# Editing a nanobody against a DUF2703 domain-containing protein

The target, a DUF2703 domain-containing protein from a Deltaproteobacteria bacterium: MRKILVEYLRLEKEGNTCSRCASSEDVVKRVVREFSEENPGVEIELKEIPLDEKRIGESNTLRINGKDIKEILKTGEEIKTLCVSGCDMIGGTMYCNSFVYKGKVVDSLPEEMLREALRLVIDKA

The starting binder, a 118-residue nanobody: QVQLVESGGGLVQAGGSLRLSCVVSGSISSYYENGWYRQAPGKQRELVAAISFDGEKYYVDSVKGRFTISKDNAKKTVYLQMNSLKPEDTADYFCNLHPVIGRPGEVWGQGTQVTVSS

Predicted complex (target, then binder):
Amino acid sequence: MRKILVEYLRLEKEGNTCSRCASSEDVVKRVVREFSEENPGVEIELKEIPLDEKRIGESNTLRINGKDIKEILKTGEEIKTLCVSGCDMIGGTMYCNSFVYKGKVVDSLPEEMLREALRLVIDKA
Amino acid sequence: QVQLVESGGGLVQAGGSLRLSCVVSGSISSYYENGWYRQAPGKQRELVAAISFDGEKYYVDSVKGRFTISKDNAKKTVYLQMNSLKPEDTADYFCNLHPVIGRPGEVWGQGTQVTVSS
């Protein structure tokens, strides 16, 4: 049984998060479930980690076994973009993590990106 | 080496309209975000509107429905269309630019004054 820890970090205020984080979290939950079903020898533990406003800069972060997904996929660069719904939530400017996938900057975690990262982790000899 | 030049400010009667422009010059990547801020005398500079690199727009509550931020990538120009102006909108208006990738911080323009008479 291979055990994998997936951690998803997002801002939480009054039980809510920003729209990009909500979208990323939905992708994470679904892909983790589906990937486990497709790979019976793998057990994935998902931890959804709420952040307060002091840790806004870590919002929309995904880690697999302690490593950031950007490090696993070797996409490297720290990318932060304006989080419009987050600005509405906190009444001010909010920048949080975004992703680079297939040469494009995207706000929400792409399903294919997570699947690729999980495959790399389980294929490690 | 990136510069921002605002224009379009002036004196206008309450209920009137103005369109502010912010021209971006210099060498910059295609991934950047823009905001309009304002500062009234004796007050802190506050965000008015912002446009993300992919075109999503944010407005503070006091200007929602009256102001529109937009961007013309071909002209490297950011606009703020201000309608139904109120005396409370009187301020210096500043354009800024945020690189999306963790490069040097924000770039600011010199500002343009908007005065709304009652």

Residues are numbered sequentially along each chain, not by an antibody scheme. All structures and changes in binding described here were computed; none was measured.

The site on the target comprised strand residues Lys80, Thr81, Leu82, Tyr95, Val105 and Val106, helical residues Val84, Cys87 and Asp88, and loop residues Glu77, Glu78, Ile79, Gly92, Thr93 and Asp107. The nanobody engaged it with all three CDR loops and part of its framework. Each variant was made by editing the current lead, the best design up to that point, which at first was the starting binder.

## 1. Tyr58→Pro and Gly102→Leu

Assessment of Tyr58→Pro with Gly102→Leu placed predicted binding below the current lead. Tyr58, in CDR2, had packed against target Val84, Cys87 and Asp88, while Gly102, in CDR3, only grazed target Glu78. The variant could not be positioned reliably. Proline lacks the ring's reach and constrains the backbone, so it may have left the helix uncovered.

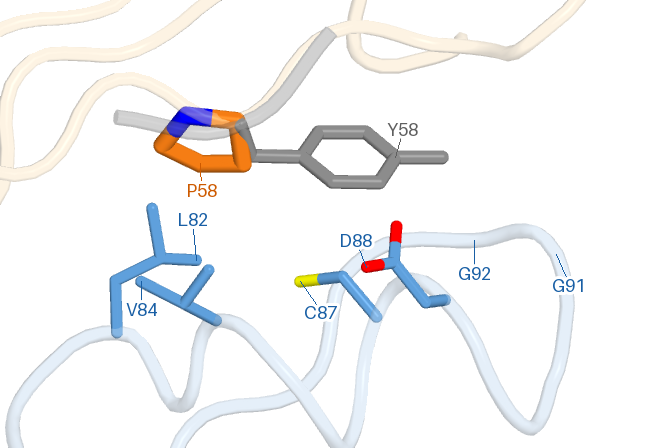
Tyr58→Pro near target Val84, Cys87 and Asp88, with the old side chain gray, the new one orange and target residues blue. Throughout, dashed lines are the polar contacts of just the one model drawn; only those that persist from model to model count as bonds in the text.

## 2. Glu33→Arg and Gly102→Val

With Glu33→Arg and Gly102→Val, predicted affinity sank below the current lead. Glu33, in CDR1, had rested on target Thr81 and Leu82 and hydrogen-bonded to the Leu82 backbone. No dependable binding geometry emerged. Arginine is longer and cannot accept hydrogen bonds as a carboxylate does, though valine could also have stiffened CDR3.

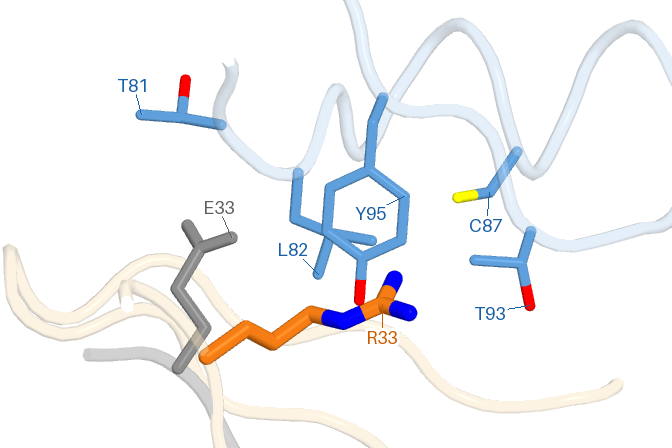
Glu33→Arg, laid onto the earlier design's pose, beside target Thr81, Leu82 and Tyr95.

## 3. Glu33→Asp and Gly105→Thr

Carrying Glu33→Asp and Gly105→Thr, the binder was predicted to underperform the current lead. Its placement was uncertain. Aspartate kept the charge but shortened the reach toward target Leu82. The binder's Gly105 had made no lasting target contact, so threonine may have acted through the shape of CDR3.

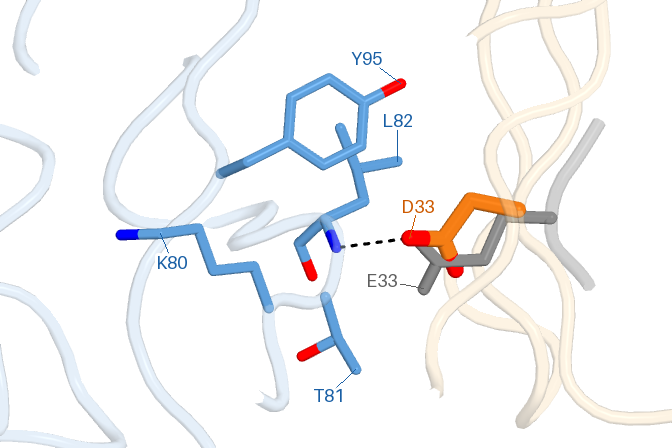
Glu33→Asp beside target Thr81, Leu82 and Tyr95.

## 4. Glu33→Thr and Phe53→Ser

Modelling ranked Glu33→Thr with Phe53→Ser below the current lead. Phe53, in CDR2, had lain across target Thr81, Val105 and Asp107. The variant found no convincing fit, plausibly because small side chains replaced both that ring and the acid reaching target Leu82.

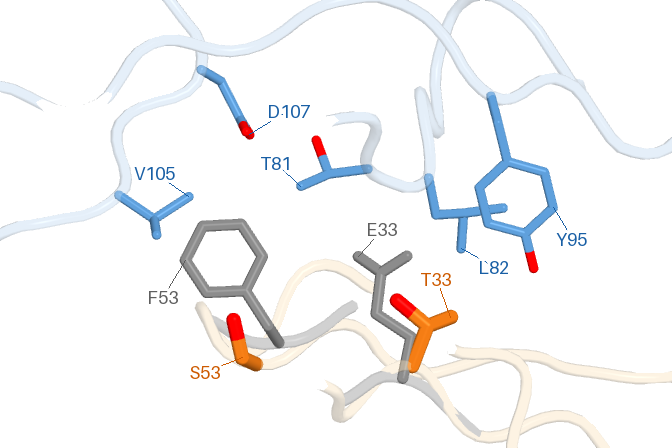
Glu33→Thr and Phe53→Ser, laid onto the earlier design's pose, near target Thr81, Leu82, Val105 and Asp107.

## 5. Glu33→Thr and Val100→Phe

For Glu33→Thr with Val100→Phe, expected affinity fell below the current lead. The binder's Val100, in CDR3, had packed on target Thr81 and Val105. No trustworthy complex was obtained. Phenylalanine may have crowded that space, but Glu33 had been lost as well.

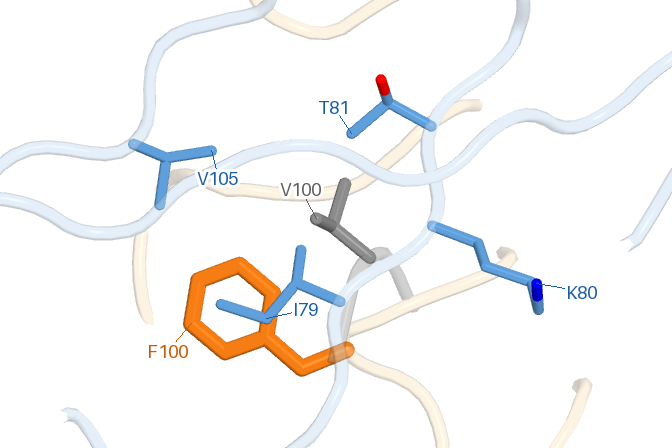
Val100→Phe near target Ile79, Thr81 and Val105.

## 6. Tyr58→His and Gly102→Asn

Given Tyr58→His and Gly102→Asn, the binder did less well than the current lead in the predictions. Its orientation on the target was unresolved. Histidine, smaller and more polar than tyrosine, may have covered target Val84 and Cys87 poorly, although the glycine edit could have contributed.

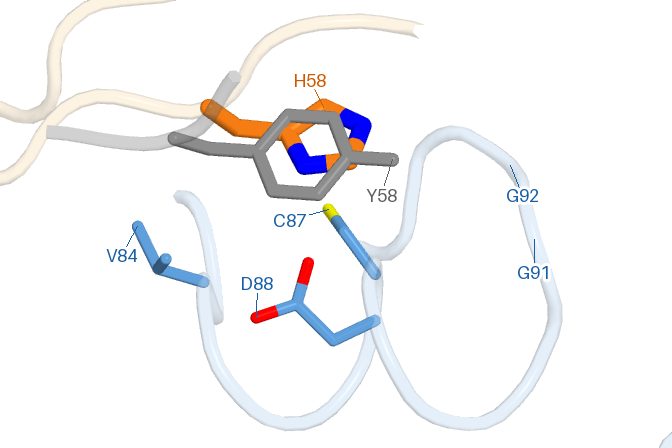
Tyr58→His near target Val84, Cys87 and Asp88.

## 7. Phe53→Tyr and Asp54→Asn

Evaluation of Phe53→Tyr with Asp54→Asn put predicted binding above the current lead. Tyr53 kept the packing on target Thr81, Val105 and Asp107 and added hydrogen bonds to Asp107 and the Val105 backbone. The binder's Asp54 had sat close to the like charge of target Asp107, whereas neutral Asn54 hydrogen-bonded to it. Both edits plausibly suited this acidic spot, and the variant became the current lead.

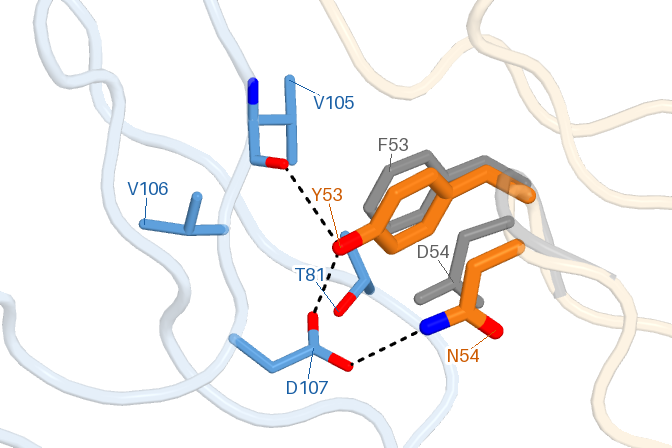
Phe53→Tyr and Asp54→Asn beside target Thr81, Val105 and Asp107.

## 8. Lys57→Ile and His98→Phe

With Lys57→Ile and His98→Phe, predicted affinity stayed about level with the current lead. Either residue at CDR2 position 57 merely brushed target Val84. In CDR3, His98 had packed on target Tyr95, while Phe98 only skimmed target Lys80. The binder's Tyr53 switched its backbone partner from target Val105 to Asp107. The extra hydrophobicity brought no evident benefit, and neither edit was kept.

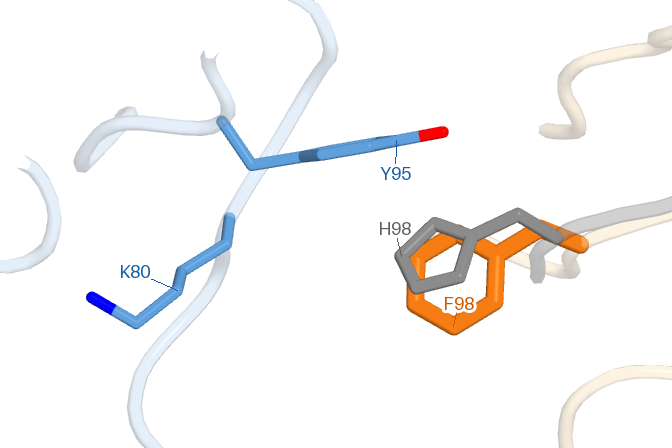
His98→Phe near target Lys80 and Tyr95.

## 9. Ser52→Tyr and Val100→Asn

Bearing Ser52→Tyr and Val100→Asn, the binder was predicted to underperform the current lead by a wide margin. Ser52, in CDR2, had packed on target Leu82. The variant had no reliable docked position. Tyrosine may have been too large there, while asparagine offered a polar amide where valine had met target Thr81 and Val105.

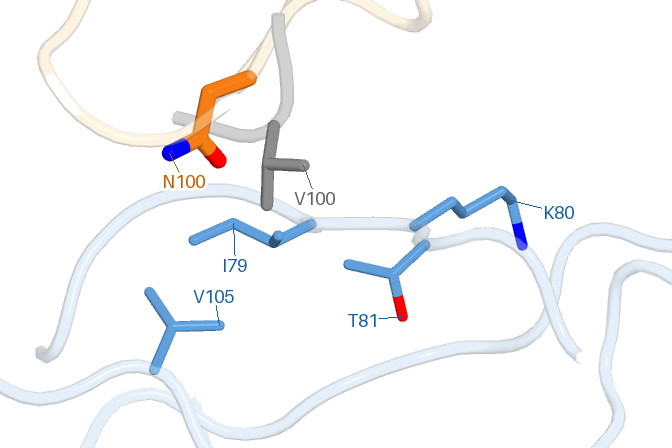
Val100→Asn near target Ile79, Thr81 and Val105.

## 10. Ser52→Thr and Ile101→Phe

The calculations placed Ser52→Thr with Ile101→Phe above the current lead. Thr52 stayed against target Leu82. In CDR3, Ile101 had packed on target Val105, and Phe101 extended this to the target's Ile79 and Val100.

Elsewhere, hydrogen bonds formed from binder Tyr37 to target Thr93, binder His98 to the target Lys80 backbone, and binder Glu106 to target Tyr95. The binder's Asn54 lost its bond to target Asp107, but its Glu56 no longer lay near that like charge. The gain may thus have reflected a resettling of the whole interface. Both edits were carried forward.

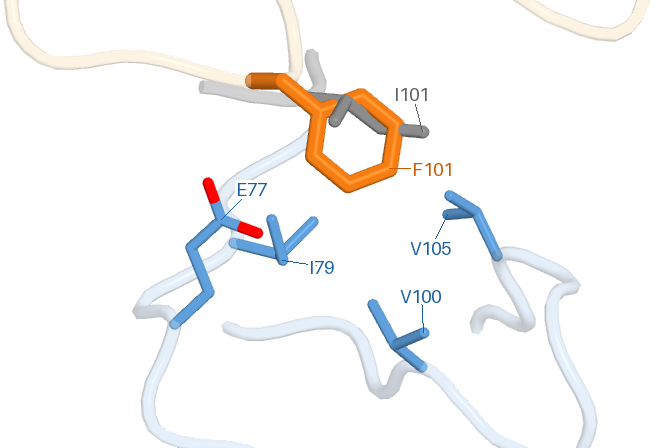
Ile101→Phe among target Ile79, Val100 and Val105.

## 11. Tyr58→Trp and Glu106→Val

For Tyr58→Trp with Glu106→Val, computed affinity dropped below the current lead. Trp58 still packed on target Val84 and Cys87, and hydrogen-bonded to Asp88 instead of packing on it. Valine at CDR3 position 106 could not replace glutamate's bond to target Tyr95. The bonds from binder Tyr37 and His98 also disappeared, and these losses probably outweighed the new one.

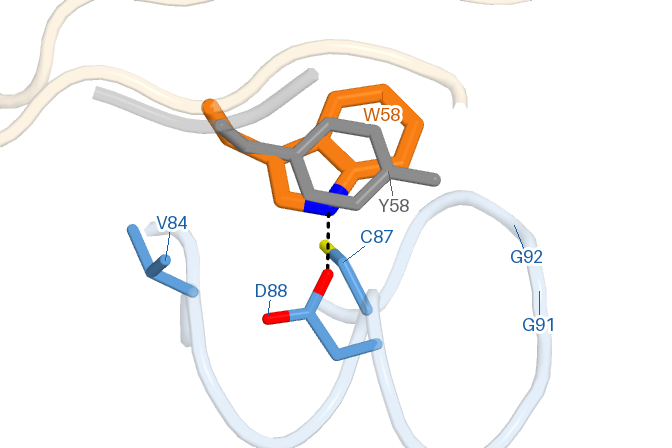
Tyr58→Trp beside target Val84, Cys87 and Asp88.

## 12. Tyr53→Phe and Phe101→Ala

With Tyr53→Phe and Phe101→Ala, the binder was expected to bind less well than the current lead. Phe53 still packed on target Thr81 and Val105 but lost the Val105 backbone bond and its contacts with Asp107, consistent with a useful role for the hydroxyl. Ala101 gave up the ring's packing and only grazed target Glu77 and Ile79. Binder Asp61 also approached the like charge of target Asp88.

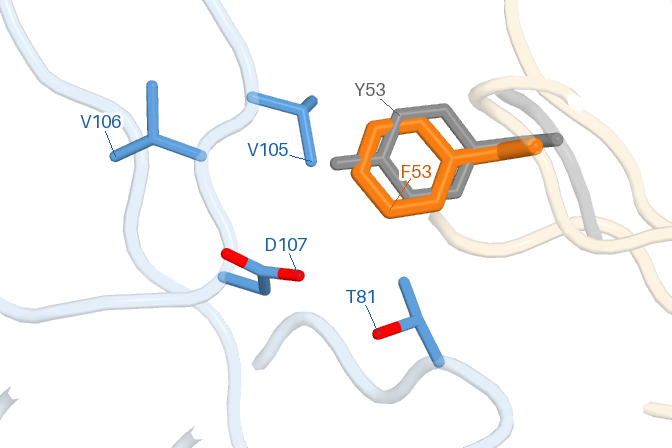
Tyr53→Phe beside target Thr81, Val105 and Asp107.

## 13. Phe101→Val and Gly102→Arg

Modelling put Phe101→Val with Gly102→Arg below the current lead. Val101 packed only on target Ile79. Arg102 formed a salt bridge with target Glu78, where glycine had just brushed Glu77, and binder Tyr53 gained a bond to the target Asp107 backbone. However, binder Tyr37 and Leu47 lost contact with target Thr93, and binder Tyr58 stopped packing on target Asp88 as binder Asp61 neared it. A peripheral salt bridge apparently did not compensate.

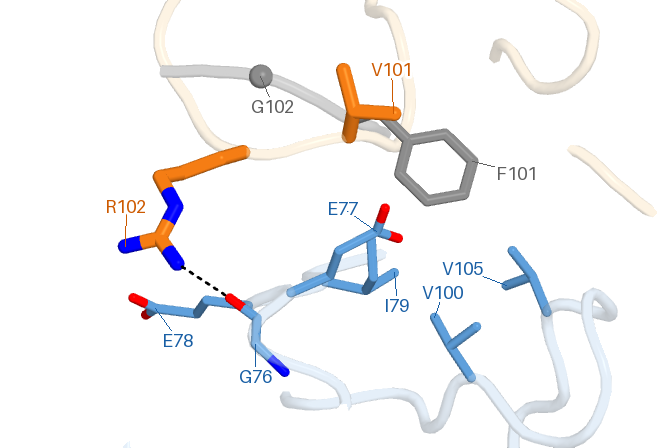
Phe101→Val and Gly102→Arg near target Glu77, Glu78 and Ile79.

## 14. Phe101→Asn and Arg103→Tyr

With Phe101→Asn and Arg103→Tyr, predicted affinity rose above the current lead. Asn101 traded the ring's packing for glancing contact with target Glu77, Glu78 and Ile79, and neither residue at CDR3 position 103 held the target steadily. These contacts did not explain the gain.

Elsewhere, the binder's Val100 formed a backbone-to-backbone hydrogen bond with target Lys80, and its framework Leu47 packed on target Leu82. Better seating of CDR3 may have offset the loss of binder Glu106's bond to target Tyr95 and the approach of binder Asp61 to target Asp88. This variant became the current lead.

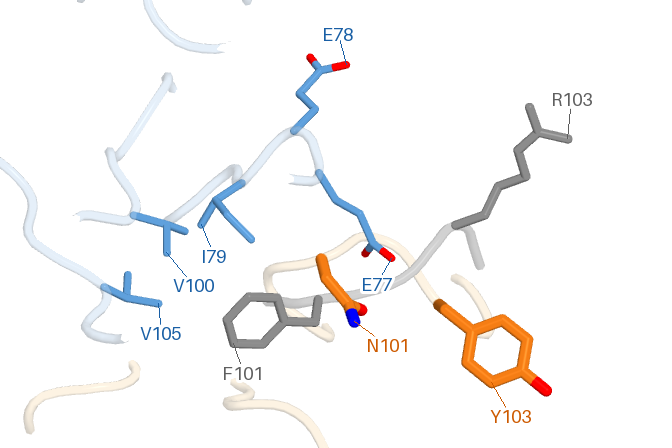
Phe101→Asn and Arg103→Tyr, shown with target Glu77, Glu78 and Ile79.

## 15. Tyr58→Gly and Tyr59→Phe

Carrying Tyr58→Gly and Tyr59→Phe, the binder was predicted to fall far short of the current lead. It could not be placed with confidence. Tyr59, in CDR2, had made only marginal contact with target Asp88, so removing the ring that covered target Val84, Cys87 and Asp88 seemed the likelier cause.

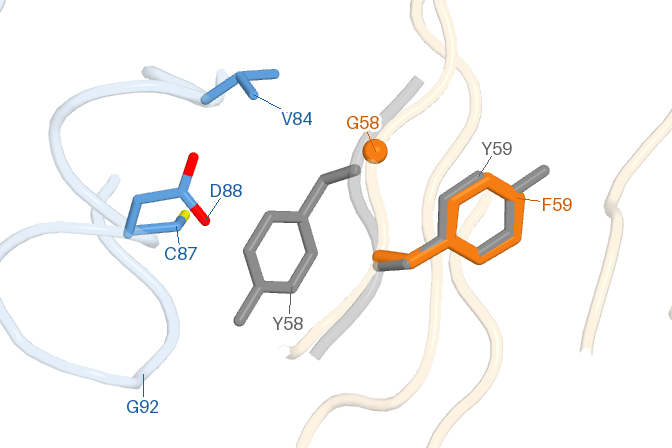
Tyr58→Gly and Tyr59→Phe, laid onto the earlier design's pose, near target Val84, Cys87 and Asp88.

## 16. Tyr58→Phe and Val100→Thr

Assessment of Tyr58→Phe with Val100→Thr placed predicted binding far below the current lead. Phe58 retained tyrosine's packing partners. Thr100 kept the backbone bond to target Lys80 and the packing on Thr81, but lost Ile79. Binder Leu47 left target Leu82, and binder Asp61 moved away from target Asp88. A hydroxyl in place of valine's methyl may have suited Ile79 poorly, but these modest changes did not fully explain so large a drop.

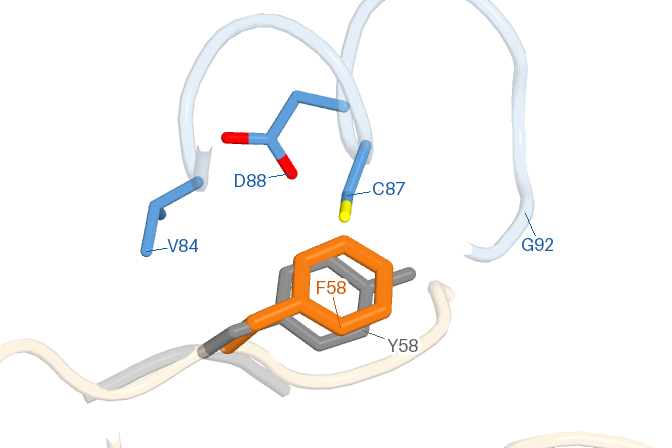
Tyr58→Phe beside target Val84, Cys87 and Asp88.

## 17. Ala50→Ile and Val100→Asp

For Ala50→Ile with Val100→Asp, expected affinity sank far below the current lead. No credible binding arrangement was found. Ala50, in CDR2, had lightly touched target Leu82, and isoleucine may have crowded it. Aspartate introduced a charge where valine had packed on target Ile79 and Thr81, not far from acidic Glu78.

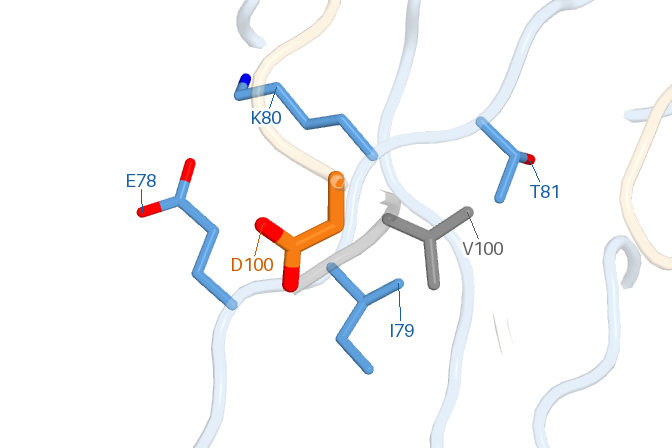
Val100→Asp near target Glu78, Ile79, Lys80 and Thr81.

## 18. Glu33→Asp and Thr52→Ser

Given Glu33→Asp and Thr52→Ser, the binder underperformed the current lead in the predictions. Asp33 preserved glutamate's contacts, including the bond to the target Leu82 backbone, and also packed on target Tyr95. Ser52 still met target Leu82, which gained binder Ala50 as a partner but lost binder Leu47. At target Asp88, the salt bridge from binder Lys64 disappeared along with the nearby charge of binder Asp61. The shorter side chains may have shifted the binder at the framework's expense.

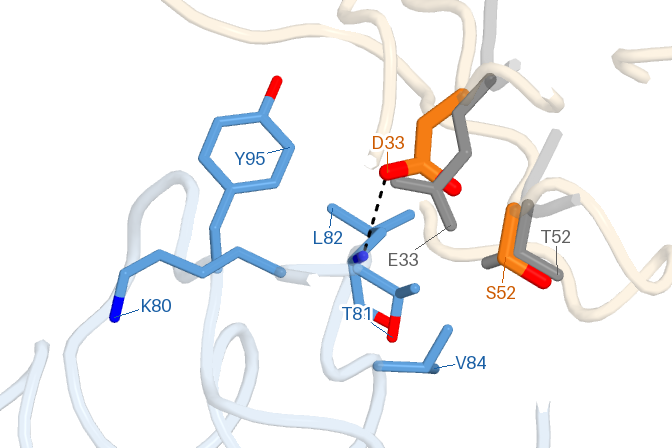
Glu33→Asp and Thr52→Ser near target Thr81, Leu82 and Tyr95.

## The final design

The best design overall was variant 14: QVQLVESGGGLVQAGGSLRLSCVVSGSISSYYENGWYRQAPGKQRELVAAITYNGEKYYVDSVKGRFTISKDNAKKTVYLQMNSLKPEDTADYFCNLHPVNGYPGEVWGQGTQVTVSS

It differed from the starting binder by Ser52→Thr, Phe53→Tyr, Asp54→Asn, Ile101→Asn and Arg103→Tyr. It was predicted to bind far better, and its interface was modelled with confidence.

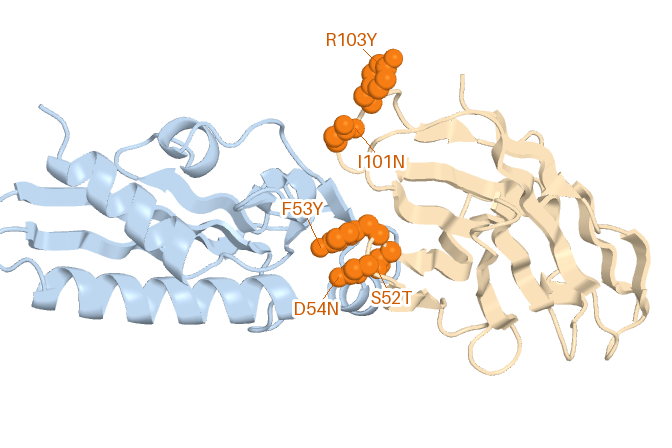
The final complex, with the target pale blue, the binder pale orange and side chains that differ from the start as orange spheres.

## What the predictions favored

Because edits came in pairs, preferences at single positions remained inferences. Along the target strand from Lys80 to Leu82, the predictions favored hydrogen bonds to the backbone, made by binder Glu33, His98 and Val100. Position 33 fared best as glutamate, and position 100 as compact, nonpolar valine. Target Leu82 was flanked by the binder's Leu47 and a small residue at 52, preferably threonine.

Tyrosines carried the flanks. Binder Tyr53 combined packing with hydrogen bonding at target Val105 and Asp107, supported by binder Tyr31 and a neutral residue at 54. Binder Tyr58 covered the target helix, and every variant replacing it ranked lower, even with another aromatic. From the framework, Tyr37 bonded to target Thr93 and Lys64 paired with target Asp88. Binder position 101 did not require a hydrophobic side chain.

The predictions argued against bulk at binder positions 50 and 52, an acid at 54, polar or large residues at 100, and replacing Gly102. New contacts tended not to help when established ones elsewhere were lost.